# A nanobody against the strand and helix of YoeB

An arginine projects from a short strand near the N-terminus of the toxin YoeB, from Candidatus Uhrbacteria bacterium. That strand and a neighbouring helix form the site for our 126-residue nanobody. The structures here are models, and every statement about binding is a prediction drawn from them, not a measurement.

Target sequence: MPPEILRITEKKHIIPYLEARQLMQQYEKVKAQLLSGDTFRTSFKELNPQNSGIWSFRINKQFRAHSIFNGNTLRVYKIDNHQ

Starting nanobody: QVQLVESGGGLVQAGGSLRLSCAVSGRTLSNFDGGWFRQAPGKEREFVATIIWFKPRTLYADSVKGRFTISRDTAKNMVFLQMNSLKIEDTALYYCAVNFAFSKEFDTEESDYQYWGQGTQVTVSS

Computed backbone of the complex, before any changes:
């Protein structure tokens, strides 16, 4: 079981990347869903290999975020384009 | 780059009111948590008020509760502090701060905030 998410932060490049691709509204909606505990709609899951400590969640059909925990803070460090 | 600019400070008689404004630039259409802190001469900077974006809620330092009101205008990327019934002890340099990280806990510590303004002076005279 992952820690409860109490805070979501981003590395410096993440927000400019999302802004440039007009993804901020979708991303903010997904962050609100994560803070509400919705792991199904966000496809929140730990990536392989086992115990990687790397968690992904879906922004939309094309983009996913990669993140890591520090306590109850989920830090987004990479946006993955499924194309 | 993100920049914060406070305005609305000044000299006011005890019992009076002031409205502080904080303009946030360098990001568009981003939701954020806002906060106000203050520092009197020779003292440590202290928490005044916070407003969080997620299921919006506010929290105030006990010393200002009932007299100060924090608010935000997300469309204009602004944070405000309405200060009523001002006292001499409210004299301080007032800083706005913002946090673009989403949180469901109140942001009451300086380390919770990513970006800070340079401050606006509020001086309350007798």
């Amino acid at each position: 079981m992952p820690p409860e998410i109490l805070r979501i932060t981003e590395k410096k490049h993440i927000i400019p990347y999302l802004e440039a691709r007009q993804l901020m509204q979708q991303y903010e909606k997904v962050k609100a869903q994560l803070l509400s505990g919705d792991t199904f709609r966000t496809s929140f899951k730990e990536l392989n290999p086992q115990n990687s400590g790397i968690w992904s969640f879906r922004i939309n059909k094309q983009f996913r975020a990669h993140s890591i925990f520090n306590g109850n803070t989920l830090r987004v460090y990479k946006i993955d384009n499924h194309q | 780059q993100v920049q914060l600019v406070e305005s609305g400070g000044g000299l006011v008689q005890a019992g009076g009111s002031l409205r502080l404004s904080c303009a946030v630039s360098g990001r568009t259409l981003s939701n954020f948590d806002g906060g106000w802190f203050r520092q009197a001469p020779g003292k440590e900077r202290e928490f005044v008020a916070t407003i969080i974006w997620f299921k919006p809620r506010t929290l105030y330092a006990d010393s200002v509760k009932g007299r100060f009101t924090i608010s935000r205008d997300t469309a204009k990327n602004m944070v405000f502090l309405q200060m009523n019934s001002l006292k001499i002890e409210d004299t301080a340099l007032y800083y706005c701060a913002v946090n673009f990280a989403f949180s469901k806990e109140f942001d009451t510590e300086e380390s919770d905030y990513q970006y800070w303004g340079q401050g606006t002076q509020v001086t309350v005279s007798s």

Numbering runs sequentially along each chain, with no antibody scheme. The target's Arg7 forms salt bridges with Asp107 and Asp112 of CDR3, which also pairs its backbone with the target's Leu6 and Ile8. CDR1 and CDR2 lie against the target's helices. All mutations are in the nanobody, and each variant is built on the best design so far, the baseline.

## The three loops at the site

We begin with Phe54→Tyr + Ala101→Ser. Phe54 rests on the target's Ala32 and Leu35, and Ala101 on its Thr9. The variant is predicted to lose affinity. It cannot be placed reliably on the target. Both mutations add a hydroxyl to a nonpolar side chain, which may be costly to bury, but their effects cannot be separated.

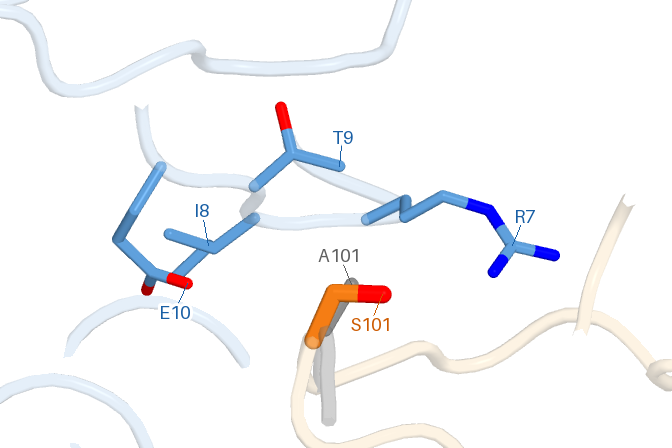
Ala101→Ser beside the target's Arg7, Ile8, Thr9 and Glu10, with the old side chain gray, the new one orange and target residues blue. Here and below, any dashes link polar atoms that lie close in one sampled model; only those that persist from model to model count as bonds in the text.

In Ser30→His + Phe102→Asp, the serine only grazes the target's Glu19, Met24 and Glu28. Phe102 makes a backbone hydrogen bond to the target's Ile8 and lies against Glu28, Lys31 and Leu35. Against the baseline, this variant is expected to bind far more weakly. No trustworthy pose emerges. I suspect the carboxylate, placed between a leucine and a glutamate, though the histidine may contribute.

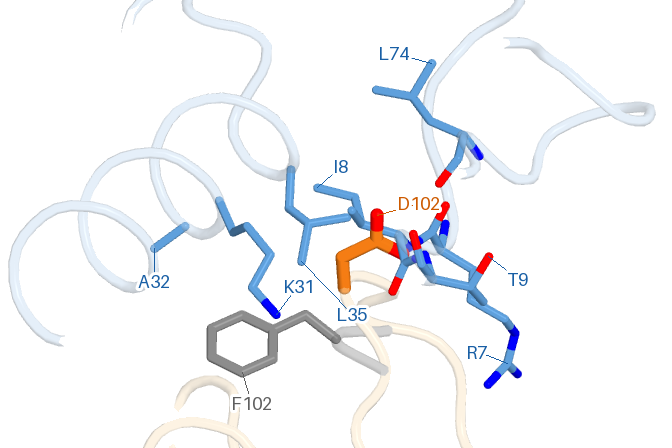
Phe102→Asp laid onto the earlier pose, near the target's Ile8, Lys31, Ala32 and Leu35.

Arg27→Ser shortens a CDR1 side chain that leans on the target's Ile15. Predicted affinity goes down. The docking becomes uncertain, perhaps because serine cannot reach the isoleucine as arginine's long aliphatic stem does.

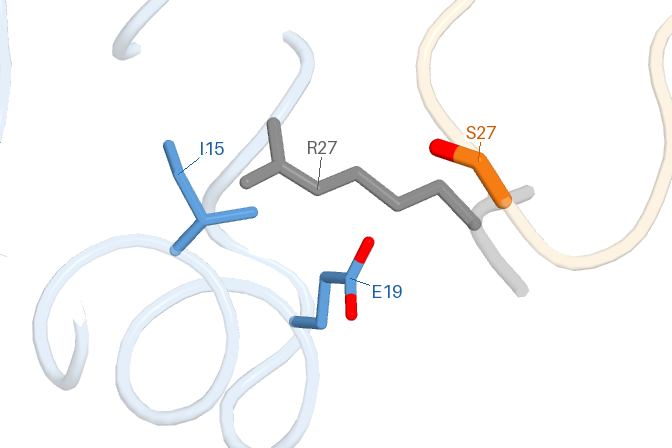
Arg27→Ser with the target's Ile15 and Glu19.

Trp53→Asp replaces the CDR2 indole that covers the target's Ala32. Affinity is estimated to be far lower than the baseline's. With no dependable pose, we can only infer that a small charged group is a poor cover for this nonpolar stretch of helix.

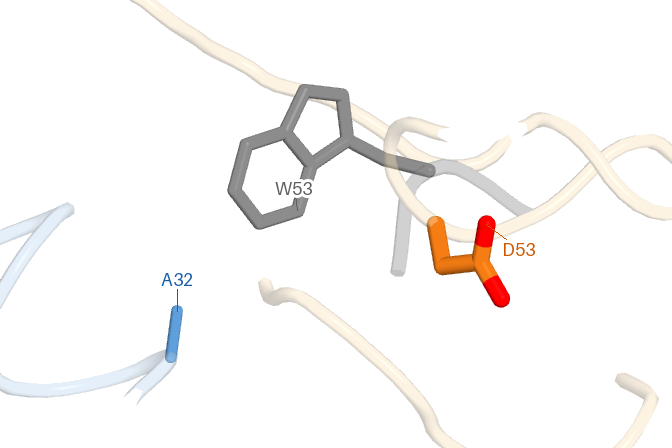
Trp53→Asp laid onto the earlier pose, facing the target's Ala32.

## CDR3 along the strand

Phe102→Tyr + Lys104→Ile changes the ring against the helix and a well-connected lysine. Lys104 forms a salt bridge with the target's Glu4, meets Leu6 through both backbone and side chain, and hydrogen-bonds to the Leu35 backbone. The variant is predicted to lose a great deal of affinity. Its position on the target is unresolved. Isoleucine cannot supply the lysine's charge, but the tyrosine could also be responsible.

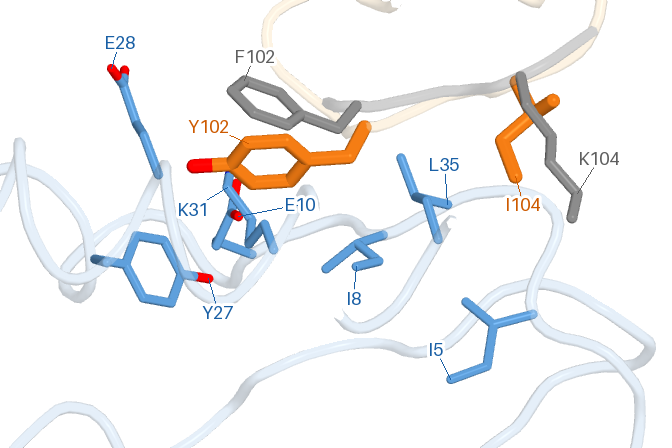
Phe102→Tyr + Lys104→Ile laid onto the earlier pose, near the target's Ile5, Ile8, Glu28, Lys31 and Leu35.

Between those positions comes Ser103→Trp. The serine hydrogen-bonds to the backbone of the target's Leu6 and sits against Arg7. Relative to the baseline, modelled binding is much weaker. The complex has no convincing arrangement, probably because an indole finds too little room where the backbones run so close together.

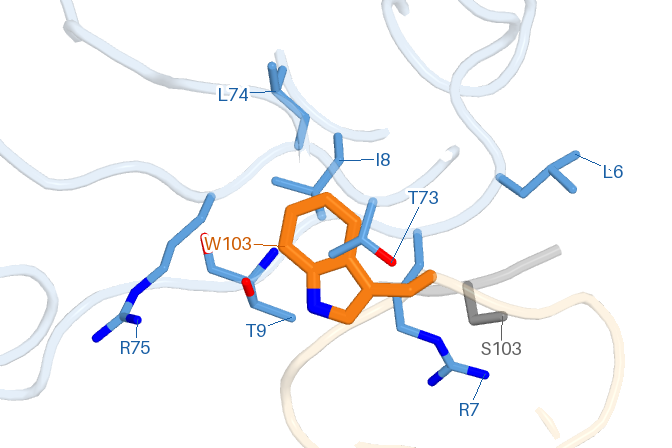
Ser103→Trp laid onto the earlier pose, near the target's Leu6, Arg7, Ile8 and Arg75.

## The rim of the interface

Arg27→Met + Phe54→Tyr alters the residue on the target's Ile15 and the ring on its Ala32 and Leu35. Predicted affinity falls. Again the placement is unreliable. Tyr54 has now appeared in two weaker variants, which casts suspicion on its hydroxyl, but neither tests it alone.

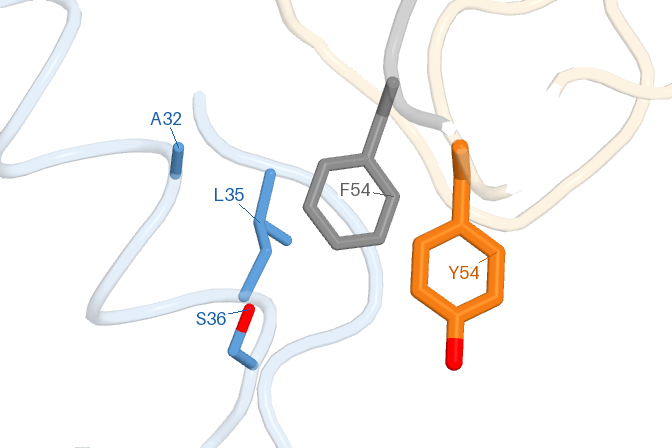
Phe54→Tyr with the target's Ala32, Leu35 and Ser36.

Phe54→Gly removes the side chain from that same patch of Ala32 and Leu35. The estimated affinity is far below the baseline's. No clear binding mode survives. The likely cost is lost hydrophobic burial, possibly compounded by a more flexible CDR2.

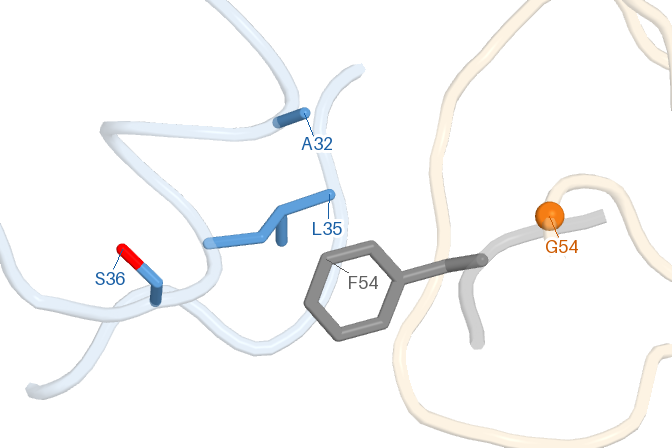
Phe54→Gly with the target's Ala32, Leu35 and Ser36.

Phe100→Leu concerns a CDR3 ring that only brushes the target's Glu10 and Lys31. The variant is expected to lose affinity. Its pose is uncertain, and such marginal contacts do not explain the loss. The ring may help support the loop itself.

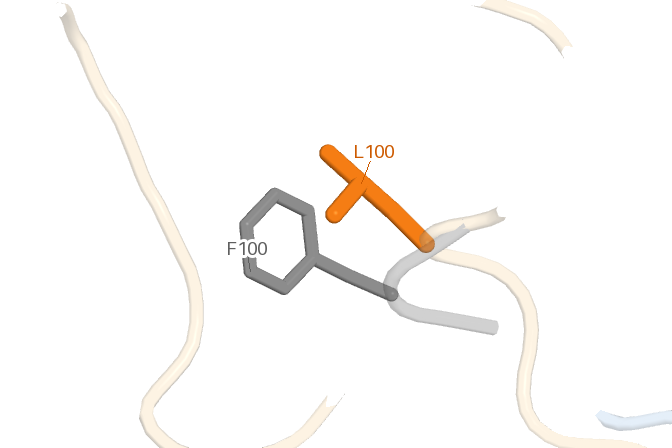
Phe100→Leu, with no target residue close enough to be drawn.

## Where the strand meets the helix

Phe102→Tyr now comes alone, adding a hydroxyl to the ring against the target's Glu28, Lys31 and Leu35. Compared with the baseline, it is predicted to bind more weakly. It yields no firm pose, suggesting that this spot accommodates a longer, polar-tipped ring poorly. The loss is smaller than when Lys104→Ile accompanied it, so that mutation probably carried its own cost.

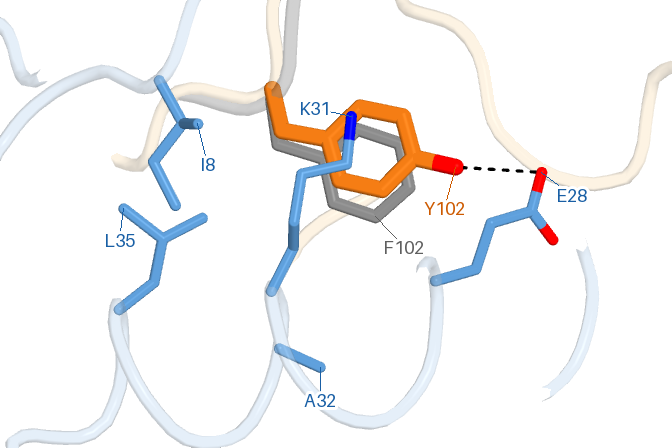
Phe102→Tyr with the target's Ile8, Glu28, Lys31, Ala32 and Leu35.

Phe102→Met puts a flexible chain in place of the same ring. Predicted affinity goes up, and this becomes the baseline. Met102 keeps the backbone bond to the target's Ile8 and the contacts with Glu28, Lys31 and Leu35, while adding Ala32. The nanobody's Ala101 settles against the target's Arg7, although Ser103 gives up its hydrogen bond to Leu6. A slimmer nonpolar side chain seems to fit more comfortably.

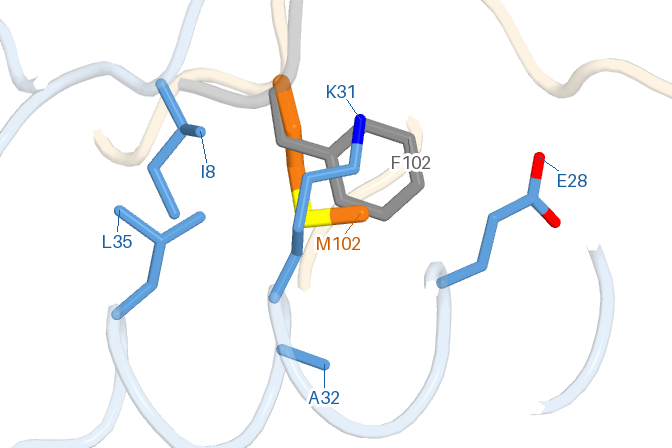
Phe102→Met with the target's Ile8, Glu28, Lys31, Ala32 and Leu35.

Ser30→Gly + Asn99→Thr involves two peripheral residues, lying just within reach of the target's Glu28 and Arg7 respectively. Affinity is estimated to be higher than the baseline's, so both are carried forward. The new residues remain just as peripheral, and the nanobody's Asn31 loses some packing against Glu28. The contacts do not account for the gain, and neither mutation can claim it alone.

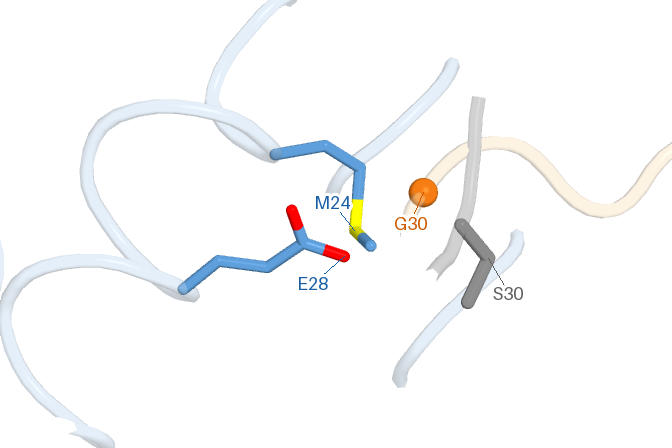
Ser30→Gly with the target's Met24 and Glu28.

Lys104→Arg retains the positive charge at the position that engages the target's Glu4, Leu6 and Leu35 backbone. The variant is predicted to lose much of its affinity. Yet arginine preserves those interactions and adds packing on Glu4 and Leu35, while the nanobody's Leu29 reaches the target's Met24. Nothing there explains the drop, though the broad guanidinium may fit less well than lysine's compact amine.

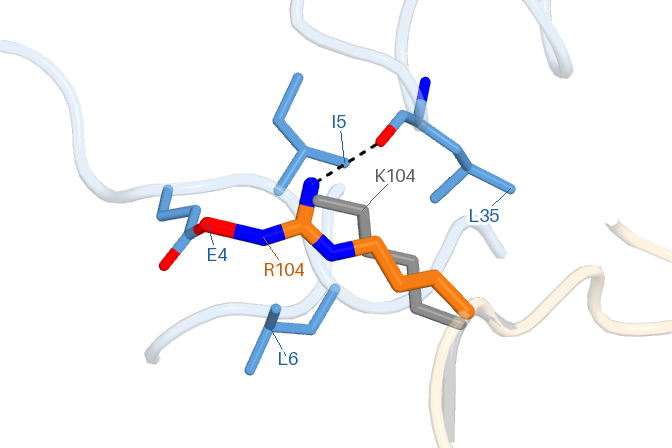
Lys104→Arg with the target's Glu4, Ile5, Leu6 and Leu35.

Met102→Val shortens the side chain spread across the target's Glu28, Lys31, Ala32 and Leu35. Against the baseline, computed binding is far tighter, and we carry the valine forward. Val102 keeps the backbone bond to Ile8 but packs only against Lys31. In CDR1, Thr28 now meets the target's Pro16, and Asn31 packs on Glu28 and hydrogen-bonds to Lys31. Asn31 loses its backbone bond to Glu28, Ala101 its packing on Arg7, and Lys104 its bond to Leu35. Valine favors extended backbones, so it may steady the strand pairing while its small size lets CDR1 settle.

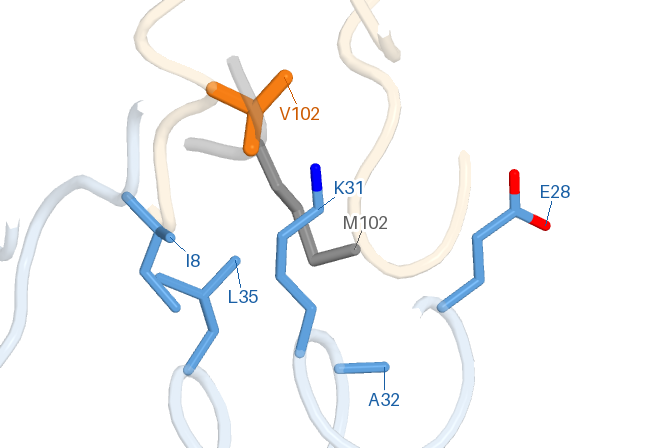
Met102→Val with the target's Ile8, Glu28, Lys31, Ala32 and Leu35.

## The CDR3 tip and its flanking loops

Val102→Phe + Ser103→Thr enlarges the residues resting on the target's Lys31 and Arg7. Predicted affinity drops sharply. The ring regains Glu28 and Leu35, Thr103 and Lys104 hydrogen-bond to the target backbone, and the nanobody's Glu105 touches Leu6. CDR1, however, loses its hold on the target's Pro16 and Lys31. This fits the idea that bulk at 102 displaces CDR1, although the threonine may share the blame.

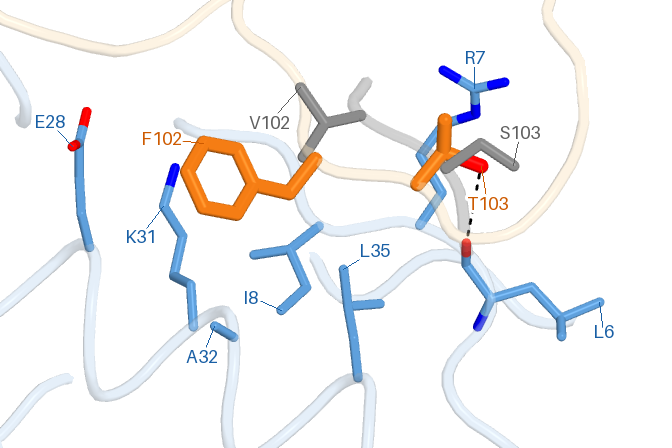
Val102→Phe + Ser103→Thr with the target's Leu6, Arg7, Ile8, Glu28, Lys31 and Leu35.

In Phe54→Trp + Phe100→Tyr, the first ring currently covers the target's Ala32, Leu35 and Ser36, while the second skims Ile8, Thr9 and Glu10. Affinity is estimated to be much lower than the baseline's. Trp54 misses Ala32, and Tyr100 remains marginal. Ser103 and Lys104 recover hydrogen bonds to the target backbone, but Thr28 leaves the target's Pro16, and Asn31 and Val102 stop packing on its Lys31. Either larger ring might be shifting the nanobody.

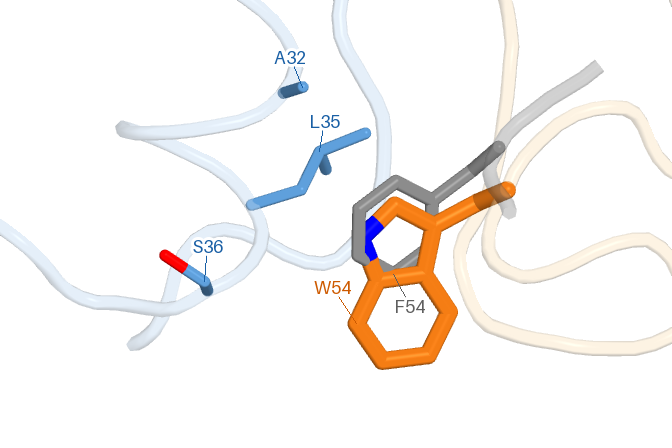
Phe54→Trp with the target's Ala32, Leu35 and Ser36.

Gly30→Glu adds an acid where glycine makes only glancing contact with the target's Ile15. The variant is expected to lose affinity. The new carboxylate lies near the target's Glu28, and the nanobody's Thr28 comes off Pro16. Charge repulsion is the natural reading.

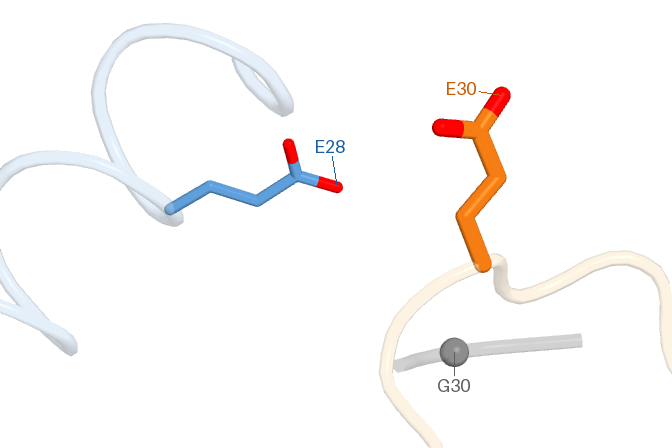
Gly30→Glu near the target's Glu28, with the old binder laid onto the new pose.

Ser103→Glu places an acid at the position lying against the target's Arg7. Relative to the baseline, it is predicted to bind far more weakly. The nanobody adopts a different pose, with Glu103 against the target's Tyr77. Size probably matters more here than a complementary charge, consistent with the earlier tryptophan.

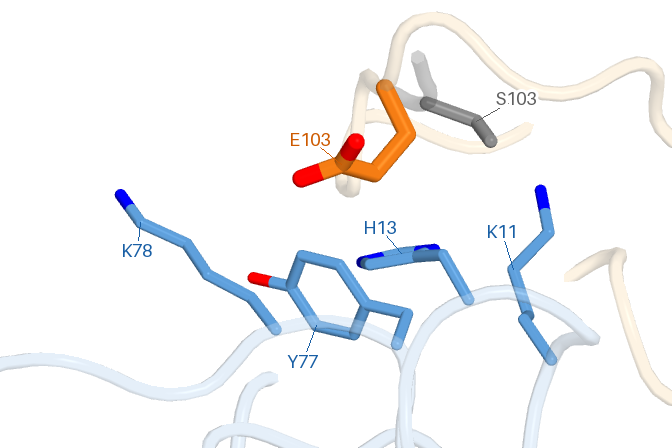
Ser103→Glu near the target's Lys11, His13, Tyr77 and Lys78, with the old binder laid onto the new pose.

Val102→Tyr enlarges the residue that pairs with the target's Ile8 and touches its Lys31. Predicted affinity falls steeply. No credible pose is found, in keeping with a space too confined for a phenol.

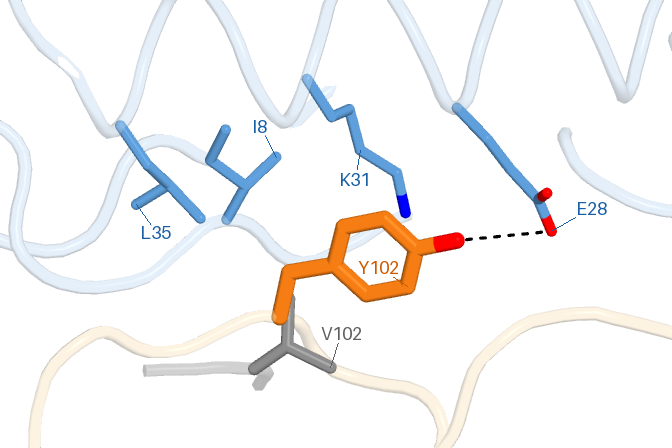
Val102→Tyr with the target's Ile8, Glu28, Lys31 and Leu35.

## What the site asks of a binder

The best design overall carries Ser30→Gly + Asn99→Thr + Phe102→Val. Its interface is modelled with confidence, and it is predicted to bind far more tightly than the starting nanobody.

Final nanobody: QVQLVESGGGLVQAGGSLRLSCAVSGRTLGNFDGGWFRQAPGKEREFVATIIWFKPRTLYADSVKGRFTISRDTAKNMVFLQMNSLKIEDTALYYCAVTFAVSKEFDTEESDYQYWGQGTQVTVSS

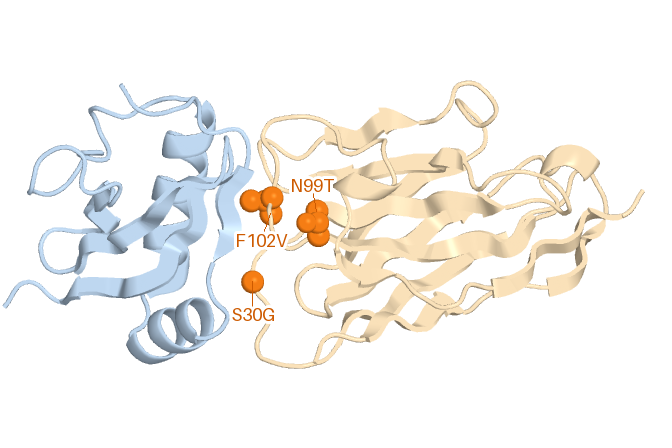
The final complex, with the target pale blue, the nanobody pale orange and the side chains that differ from the start as orange spheres.

Along the strand, the predictions favor a CDR3 that pairs its backbone with the target's Leu6 and Ile8. Position 102 suits a compact nonpolar residue, with valine ahead of methionine, then phenylalanine, then tyrosine. Position 103 does best as a small serine, and 104 as lysine reaching the target's Glu4. Asp107 and Asp112 hold the target's Arg7, though neither was varied.

On the helix, the models favor keeping Trp53 and Phe54 over the target's Ala32 and Leu35, with Asn31 hydrogen-bonded to its Glu28 and Lys31. Arg27 and Phe100 are worth retaining, and Gly30 and Thr99 are supported only as a pair.

The things to avoid are bulk at 102 or 103, acids at 30, 53 or 103, and loss of the ring at 54. Even arginine at 104 is disfavored. Extra CDR3 contacts do not ensure higher predicted affinity, particularly when they come with a loss of CDR1 contact at the target's Pro16 and Lys31.